Biochemist: The target is a DUF1934 domain-containing protein from Bacillota.

Its sequence is: MEDKEFLLTIVGTQADEEEKDEVELFTTGNFYRTDHSWCIAYDESEATGFEGNRTVVELEDDLGRVTMNRLGNTASQLIIEKGVRHQCTYNTGYGSMIIGVSGDYIHSSLTEKGGELSFGYSLDVNTSLVSENTVTITVRQPEN

The starting minibinder is: SVRVTSKYGPAGALLYFIGLLLRIIEAALDDPEVEEILRKIRARLEEELAESDDEEERAEIRRLLAKVDRLAAEYRERQRQ

Here is the predicted structure of the unmutated complex.
């Protein structure tokens, strides 16, 4: 059996009191199952500023946690858990900063055939709110 | 292959990420790493501006450069106190 390559649409938003920004990426990647989770993995490109790194987004089955891992020379991990604040030393590629990540929601329709993962979180510094962020990843099988 | 669509033009994902970093930095101006991070961001933005021929992208890069300069000035003022 060969691993299937999936089509990924990744939409990110970030907002504060003054501005809201959005980005949409189209890429390909892997979508696979572990004992307890779905994983969505893709290579970063020059367009994102993290070329050479690979990102793995892991959704736990109970929908309690999404982990965003960037693997490579600019490694970083964000843990999104509803109702829980996780402190992280965030590798920005330009230096490291300590931030808090507080999960807001996690929604999923992922199955073996793909679907959608959507999650929201807030970022803070020393518990002072910086931004509200969302990520939506649509996973589709290639047309035959 | 990777394709980006955004109001920021072809470098949109990079500029989106830098925008997020500057929001974080604005809330963390007493962090000792701020000056070096801002200097590196400024260098990257100048590099992108030199290569850009998209007017919306160039406008966003200039906006971010202005924000970098404002935050750097604020950082230096806080170090004097």
């Amino acid at each position: 059996m060969e691993d299937k390559e999936f089509l990924l649409t990744i939409v990110g938003t970030q907002a504060d009191e003054e501005e809201k920004d959005e980005v949409e990426l189209f890429t390909t990647g892997n979508f696979y199952r572990t004992d307890h989770s779905w994983c969505i993995a893709y290579d970063e490109s020059e367009a994102t500023g993290f070329e050479g790194n690979r990102t793995v987004v892991e959704l736990e089955d109970d929908l309690g946690r999404v982990t965003m891992n960037r693997l490579g020379n600019t490694a970083s991990q964000l843990i999104i858990e509803k109702g829980v604040r996780h402190q992280c030393t965030y590798n920005t590629g330009y230096g490291s900063m300590i931030i808090g990540v507080s999960g807001d929601y996690i929604h999923s329709s992922l199955t073996e055939k793909g679907g959608e993962l959507s999650f929201g979180y807030s970022l803070d510094v020393n518990t002072s709110l910086v931004s509200e962020n969302t990520v939506t990843i649509t996973v589709r099988q290639p047309e035959n | 292959s990777v394709r980006v669509t955004s109001k920021y033009g072809p470098a949109g994902a990079l500029l989106y990420f830098i925008g997020l970093l500057l929001r974080i930095i604005e809330a963390a101006l007493d962090d000792p790493e701020v000056e070096e991070i801002l200097r590196k961001i400024r260098a990257r933005l100048e590099e992108e501006l030199a290569e850009s021929d998209d007017e919306e992208e160039r406008a966003e890069i200039r906006r971010l450069l202005a924000k970098v300069d404002r935050l750097a000035a604020e950082y230096r003022e806080r170090q004097r106190q």

Structural biologist: All structures and outcomes here are computed by a structural model, so the effects are plausible but untested by measurement.

Biochemist: What happens when the binder takes V2T and I24F?

Structural biologist: Val2 rests against target Ser45, and Ile24, in the first helix, against target Met97 and Ile99. The pair is predicted to impair binding. Thr2 adds a hydrogen bond to target Thr27, and Phe24 reaches further, to Tyr90, Leu123, Val125 and Val130. However, binder Leu20, Ile25 and Ile37 each lose an interaction. The ring may displace its neighbours, though either mutation could be responsible.

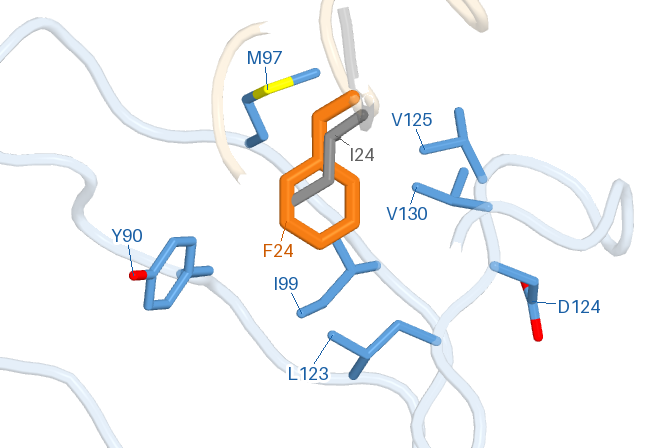
I24F beside target Tyr90, Met97, Ile99, Leu123 and Val125, with the old side chain gray, the new one orange and target residues blue. Throughout, dashed lines are the polar contacts of just the one model drawn; some don't hold up in repeat predictions, and the text doesn't count them.

Biochemist: How about R3E with I18V?

Structural biologist: Binder Arg3, in a strand, lies against target Phe26 and pairs with its backbone, while Ile18 only grazes target Tyr94. Predicted affinity is essentially unchanged. Glu3 keeps both interactions, and Val18 settles against Tyr94. Backbone pairing needs no particular charge, which probably explains why the reversal is tolerated.

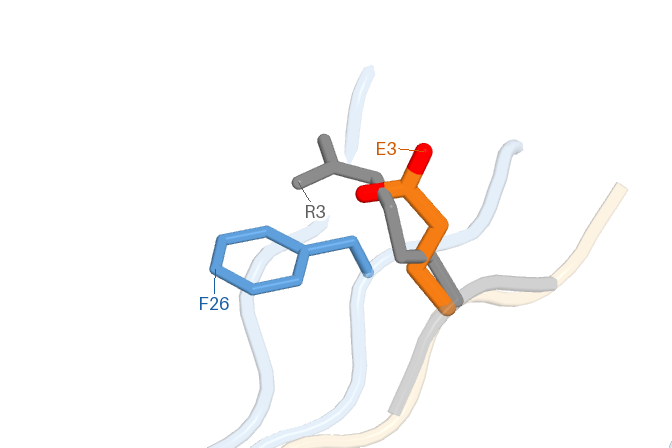
R3E beside target Phe26.

Biochemist: What does K40R do?

Structural biologist: Lys40, in the binder's second helix, leans on target Tyr94. The mutation is predicted to be neutral. Arginine keeps that contact and adds a hydrogen bond to the tyrosine's backbone, so these long, positive side chains seem interchangeable here.

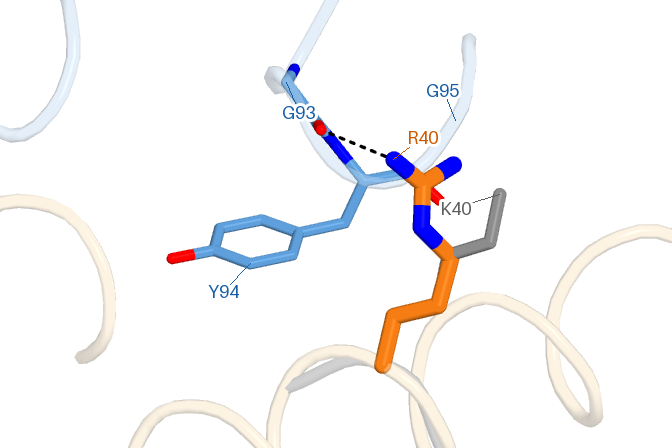
K40R with target Gly93, Tyr94 and Gly95.

Biochemist: And A27G?

Structural biologist: Binder Ala27 touches target Val125 at the end of the first helix. This mutant ranks level with the running best, still the starting design. Glycine only brushes Val125 and Val130, suggesting that the lost methyl group contributes little.

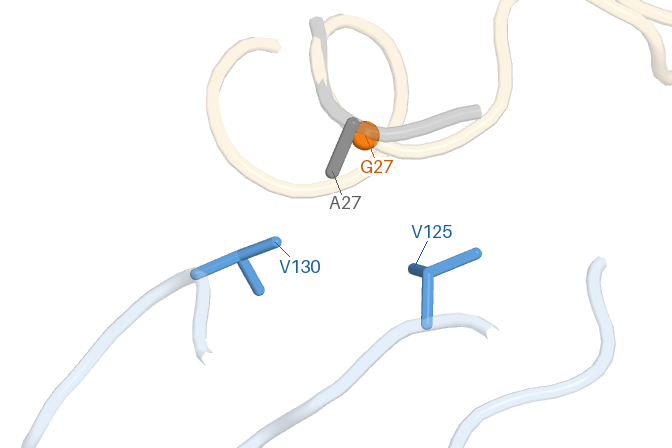
A27G near target Val125 and Val130.

Biochemist: What about S6M together with I24E?

Structural biologist: Ser6, in a binder loop, hardly meets target Glu22, while Ile24 sits on target Met97 and Ile99. This mutant is expected to reduce affinity sharply. No reliable bound arrangement emerges, so its contacts are unknown. Burying a charge in a hydrophobic patch is costly, making Glu24 the likelier cause, but Met6 is not excluded.

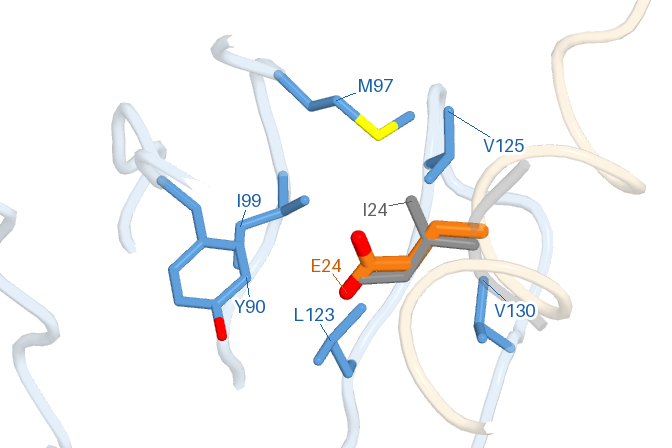
I24E with target Tyr90, Met97, Ile99, Leu123, Val125 and Val130.

Biochemist: How do S1Q and E33Y fare?

Structural biologist: Both binder residues are peripheral: Ser1 skims target Phe26, Thr27 and Thr28, and Glu33 skims Gly95 and Ser96. The ranking hardly moves. Gln1 stays marginal and Tyr33 finds no lasting partner. Binder Ile25 and Ile37 slip off target Met97, apparently at little cost.

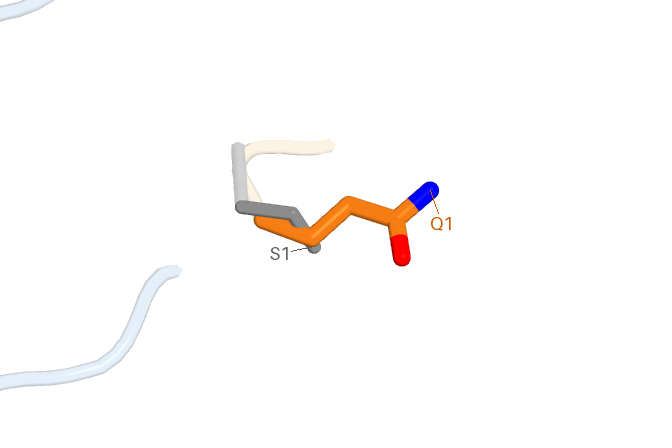
S1Q, with no target residue near enough to be drawn.

Biochemist: What comes of Y16R and L20I?

Structural biologist: Both lie in the binder's first helix. Tyr16 spreads across target Gly12 to Gln14 and Asp21 to Val23, hydrogen bonding to the Gly12 and Thr13 backbone. Leu20 contacts target Gln14 and Leu123. Predicted affinity decreases greatly. Arg16 forms salt bridges with target Glu19 and Asp21 but abandons most of the tyrosine's footprint, and Ile20 loses Leu123. Binder Val2, Arg3 and Tyr8 also lose contacts. The salt bridges probably cannot replace the lost packing, though the two mutations are not separated.

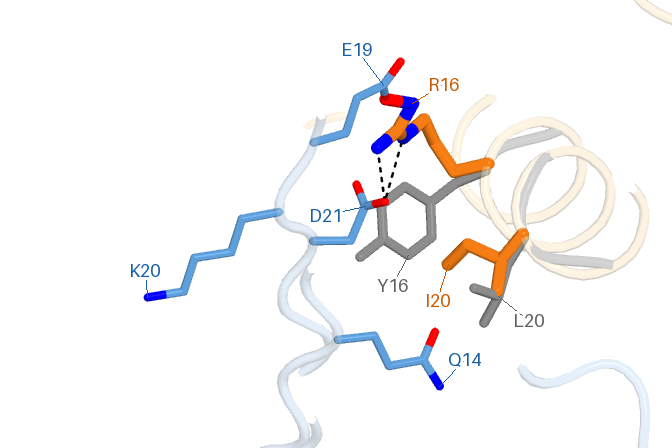
Y16R and L20I near target Gln14, Glu19, Lys20 and Asp21, with the old binder overlaid on the new pose.

Biochemist: What about R3H?

Structural biologist: Binder Arg3 has its backbone pairing and side-chain contact with target Phe26. Histidine is predicted to be neutral. It preserves both, as glutamate does, again suggesting that the backbone matters most here.

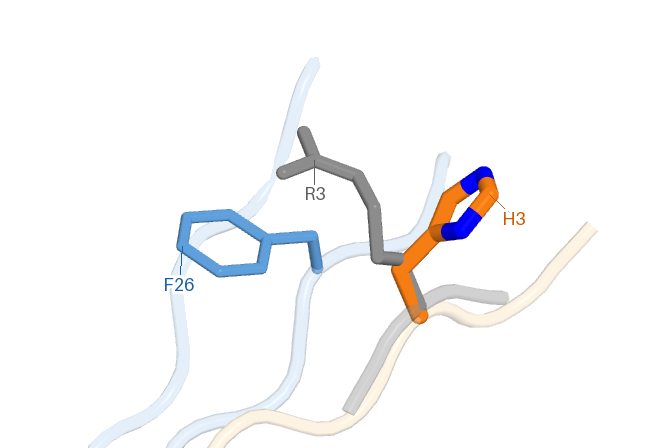
R3H beside target Phe26.

Biochemist: And I18R combined with K40E?

Structural biologist: Binder Ile18 is barely within reach of target Tyr94, while Lys40 lies against it. The combination is predicted to be deleterious. Arg18 has no stable contact. Glu40 stays on Tyr94, but binder Arg44 leaves it and Ile37 leaves target Gly95. The second helix may sit less snugly, through either charge change.

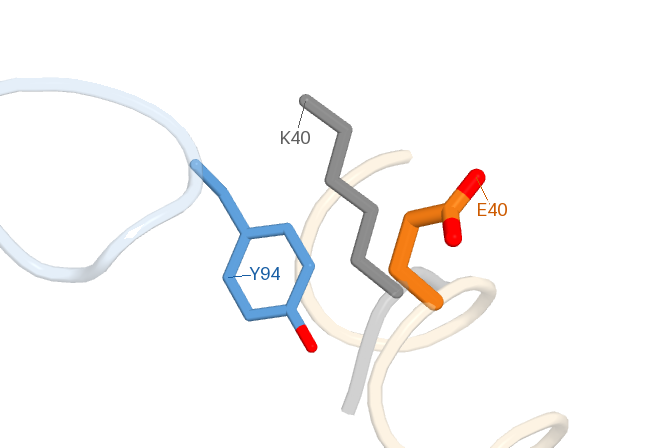
K40E beside target Tyr94.

Biochemist: What is the effect of T5R?

Structural biologist: Thr5, in the binder's strand, pairs with the backbone of target Glu24 and makes a further hydrogen bond to that residue. The mutation is predicted to improve binding, and this mutant becomes the running best. Arg5 retains the pairing, forms a salt bridge with Glu24 and lies across both Glu24 and Phe26. Its length and positive charge likely suit this adjoining acid and aromatic ring.

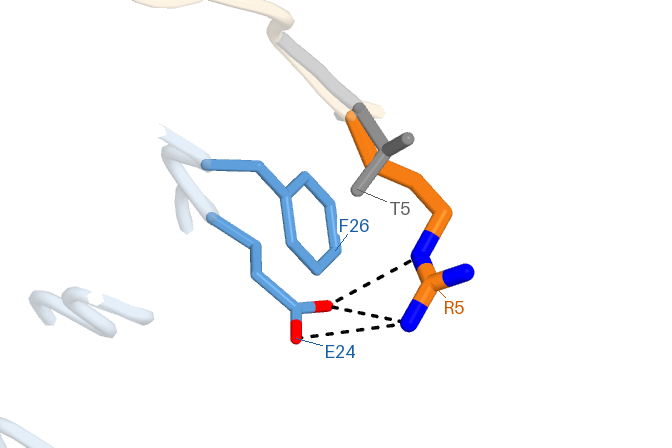
T5R with target Glu24 and Phe26.

Biochemist: With Arg5 in place, what does F17M do?

Structural biologist: Phe17, in the binder's first helix, nestles against target Phe50, Tyr90 and Thr92. Predicted affinity stays about the same. Methionine retains only Phe50, so a flexible hydrophobic side chain appears sufficient.

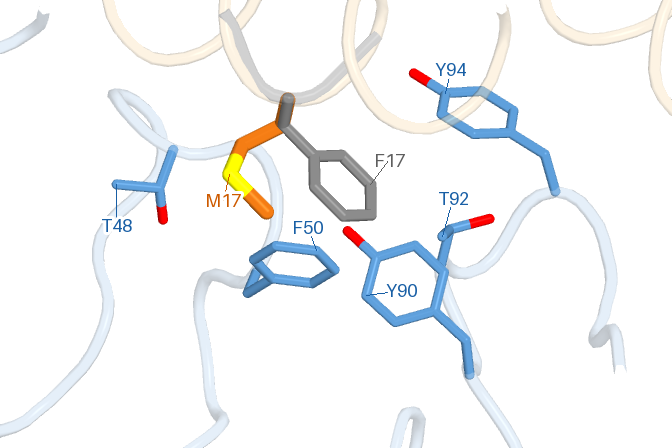
F17M with target Thr48, Phe50, Tyr90, Thr92 and Tyr94.

Biochemist: And G12D with F17L?

Structural biologist: Binder Gly12 scarcely touches target Val23, and Phe17 meets Phe50, Tyr90 and Thr92. This mutant ranks lower. Leu17 keeps only Phe50, Asp12 grazes target Glu22 and Val23, and binder Arg5 comes off Phe26. Since methionine sheds the same contacts at position 17 without penalty, an acid near Glu22 may be the problem, although leucine's branched shape could also matter.

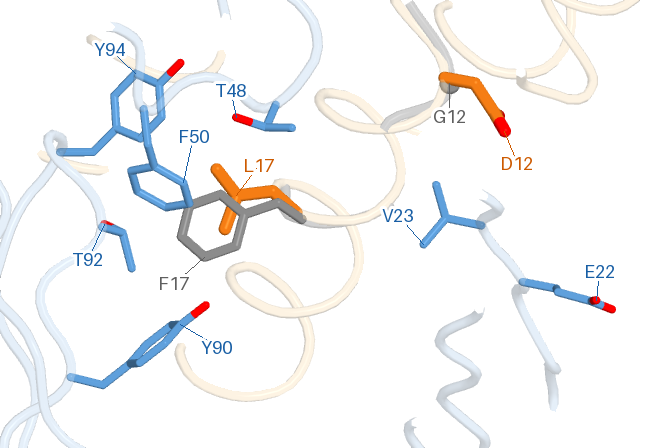
F17L and G12D with target Glu22, Val23, Thr48, Phe50, Tyr90 and Thr92.

Biochemist: What about S1N?

Structural biologist: The binder's terminal Ser1 is on the fringe of target Phe26 and Thr27. No real change in affinity is predicted. Asparagine remains just as loosely associated, presumably too far out to matter.

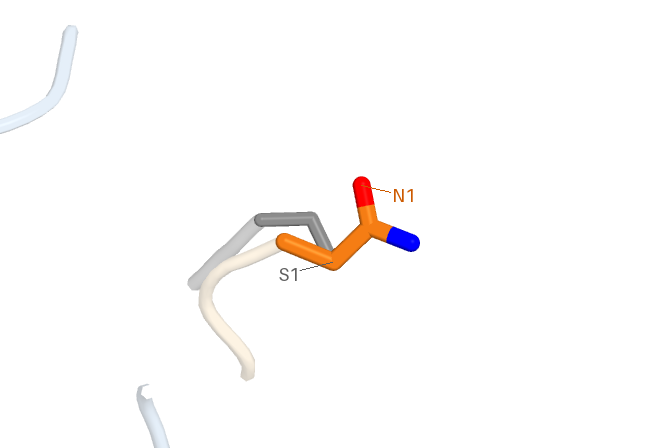
S1N, with no target residue close enough to appear.

Biochemist: How does L20E with L21I turn out?

Structural biologist: In the binder's first helix, Leu20 rests on target Gln14 and Leu123, and Leu21 on Thr92 and Tyr94. The pair is expected to enhance affinity, and both join Arg5 in the running best. Glu20 keeps the packing and adds hydrogen bonds to target Ser131 and Asn133, while Ile21 keeps leucine's partners. Glutamate plausibly helps by reaching polar groups that leucine cannot bond with, though neither mutation is assessed alone.

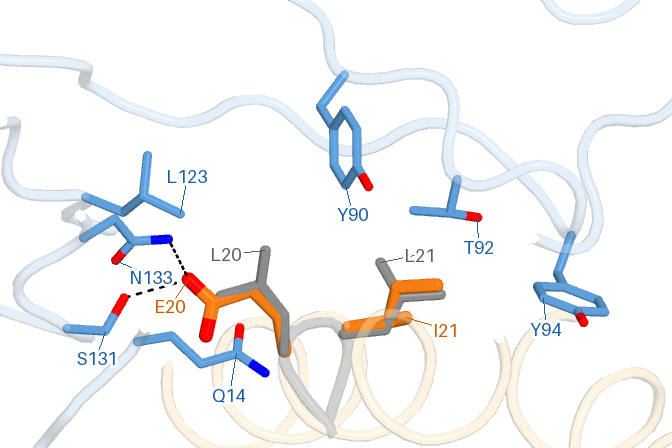
L20E and L21I with target Gln14, Thr92, Tyr94, Leu123, Ser131 and Asn133.

Biochemist: On that background, what do Y16M and I37M do?

Structural biologist: Binder Tyr16 covers target Gly12 to Gln14 and Asp21 to Val23, with hydrogen bonds to the backbone. Ile37 contacts target Tyr94, Gly95 and Met97. Together the mutations are predicted to be neutral. Met16 loses the hydrogen bonds but still covers Gln14 and Asp21 to Val23, and Met37 keeps isoleucine's partners. Coverage at position 16 may therefore matter more than the hydroxyl, although contacts gained by binder Lys7 and Phe17 could compensate.

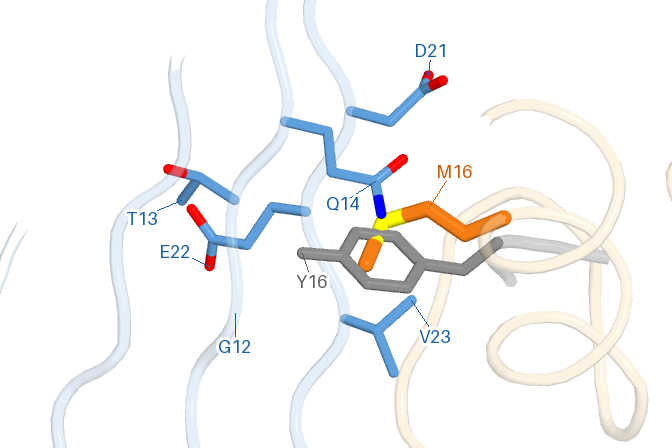
Y16M with target Gly12, Thr13, Gln14, Asp21, Glu22 and Val23.

Biochemist: What about I24L?

Structural biologist: Binder Ile24 now sits against target Tyr90, Met97 and Ile99. The mutant ranks alongside the running best. Leucine keeps these and also reaches Leu123 and Val130. The patch seems to accept either medium aliphatic side chain without rewarding extra contact.

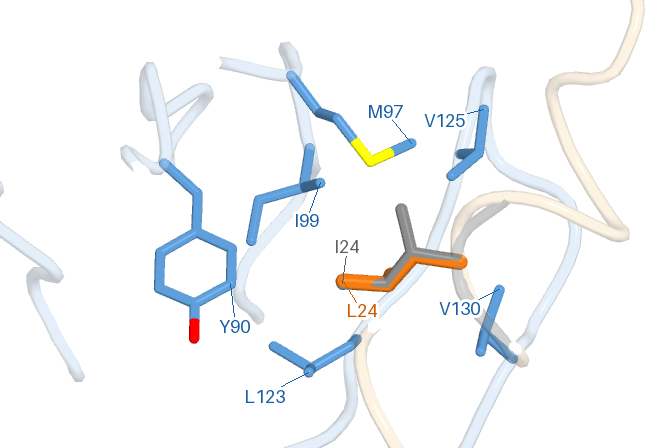
I24L with target Tyr90, Met97, Ile99, Leu123, Val125 and Val130.

Biochemist: And F17R with R63F?

Structural biologist: Binder Phe17 currently lies on target Thr48 and Phe50, while Arg63, in the third helix, forms a salt bridge with target Glu19. Predicted affinity decreases. Arg17 keeps Phe50 and pairs with target Glu44, but comes close to the positive target Arg70. Phe63 touches Glu19 without any charge pairing. Repulsion, a charge on a hydrophobic surface or the lost salt bridge could each contribute.

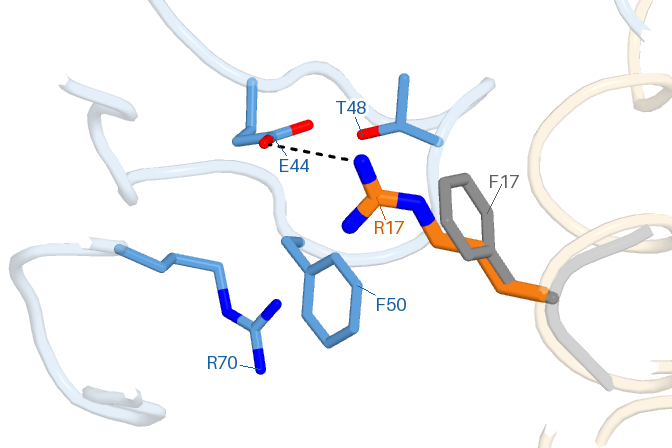
F17R with target Glu44, Thr48, Phe50 and Arg70.

Biochemist: What does I25L do?

Structural biologist: Binder Ile25 contacts target Met97. The swap is predicted to leave binding much as it is. Leucine makes the same contact, so the position of the branch seems unimportant.

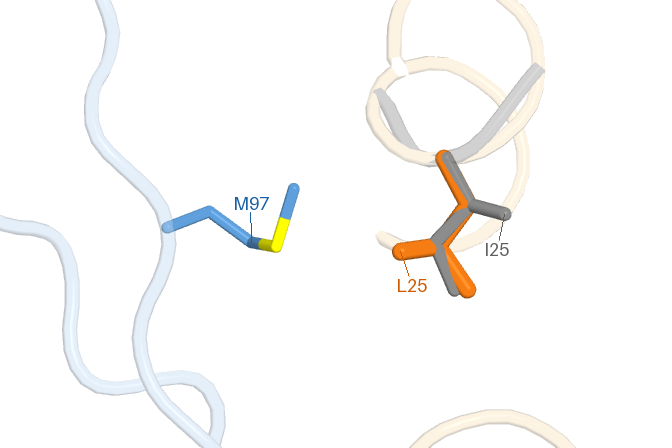
I25L beside target Met97.

Biochemist: How about F17A and E20D?

Structural biologist: Binder Phe17 sits on target Thr48 and Phe50. Glu20 rests on target Gln14 and Leu123 and hydrogen bonds to Ser131 and Asn133. The pair is predicted to impair binding. Ala17 only brushes Thr48, and Asp20 keeps just Gln14. Both side chains are probably too short for their partners, but their shares of the loss are unknown.

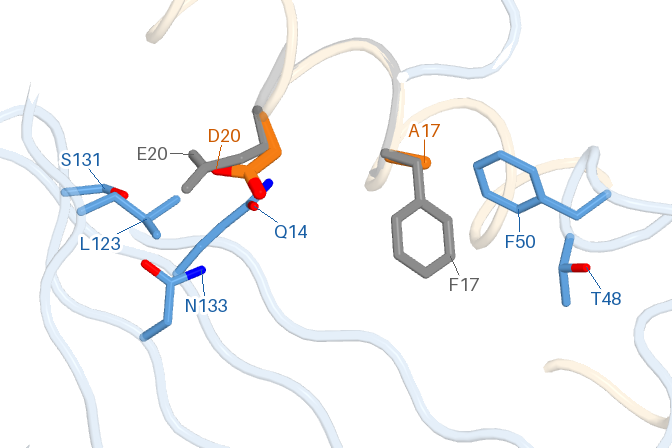
E20D and F17A with target Gln14, Thr48, Phe50, Leu123, Ser131 and Asn133.

Biochemist: Which design is best overall?

Structural biologist: The one carrying T5R, L20E and L21I. It ranks higher than the starting design, and its interface is predicted with confidence.

Its sequence is: SVRVRSKYGPAGALLYFIGEILRIIEAALDDPEVEEILRKIRARLEEELAESDDEEERAEIRRLLAKVDRLAAEYRERQRQ

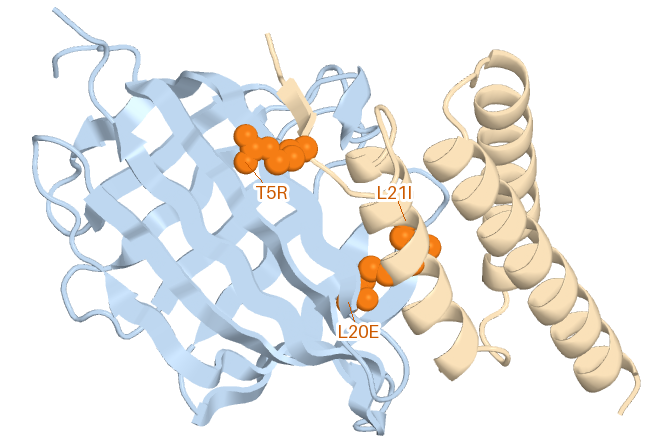
The final complex, with the target pale blue, the binder pale orange and the side chains that differ from the start as orange spheres.

Biochemist: So what does this target want from a binder?

Structural biologist: The predictions favor a strand paired with target Glu24 and Phe26 through binder positions 5 and 3. Position 3 accepts varied side chains, while arginine at 5 adds a salt bridge and packing.

In the binder's first helix, they favor tyrosine or methionine at 16 to cover target Gln14 and Asp21 to Val23, and phenylalanine or methionine at 17 against Phe50. Glutamate at 20, reaching target Ser131 and Asn133, is favored together with isoleucine at 21 against Thr92 and Tyr94. Isoleucine or leucine suits 24 and 25, beside Met97. The second helix rests on target Tyr94, with isoleucine or methionine at 37 and lysine or arginine at 40. Binder positions 1, 27 and 33 appear forgiving.

The warnings all come from paired mutations, so they are less certain. The steepest predicted losses involve glutamate at binder position 24 or arginine at 16. The predictions also argue against an aromatic ring at 24, a charged or tiny residue at 17, a shorter acid at 20, acids at 12 or 40, and giving up Arg63's salt bridge to target Glu19.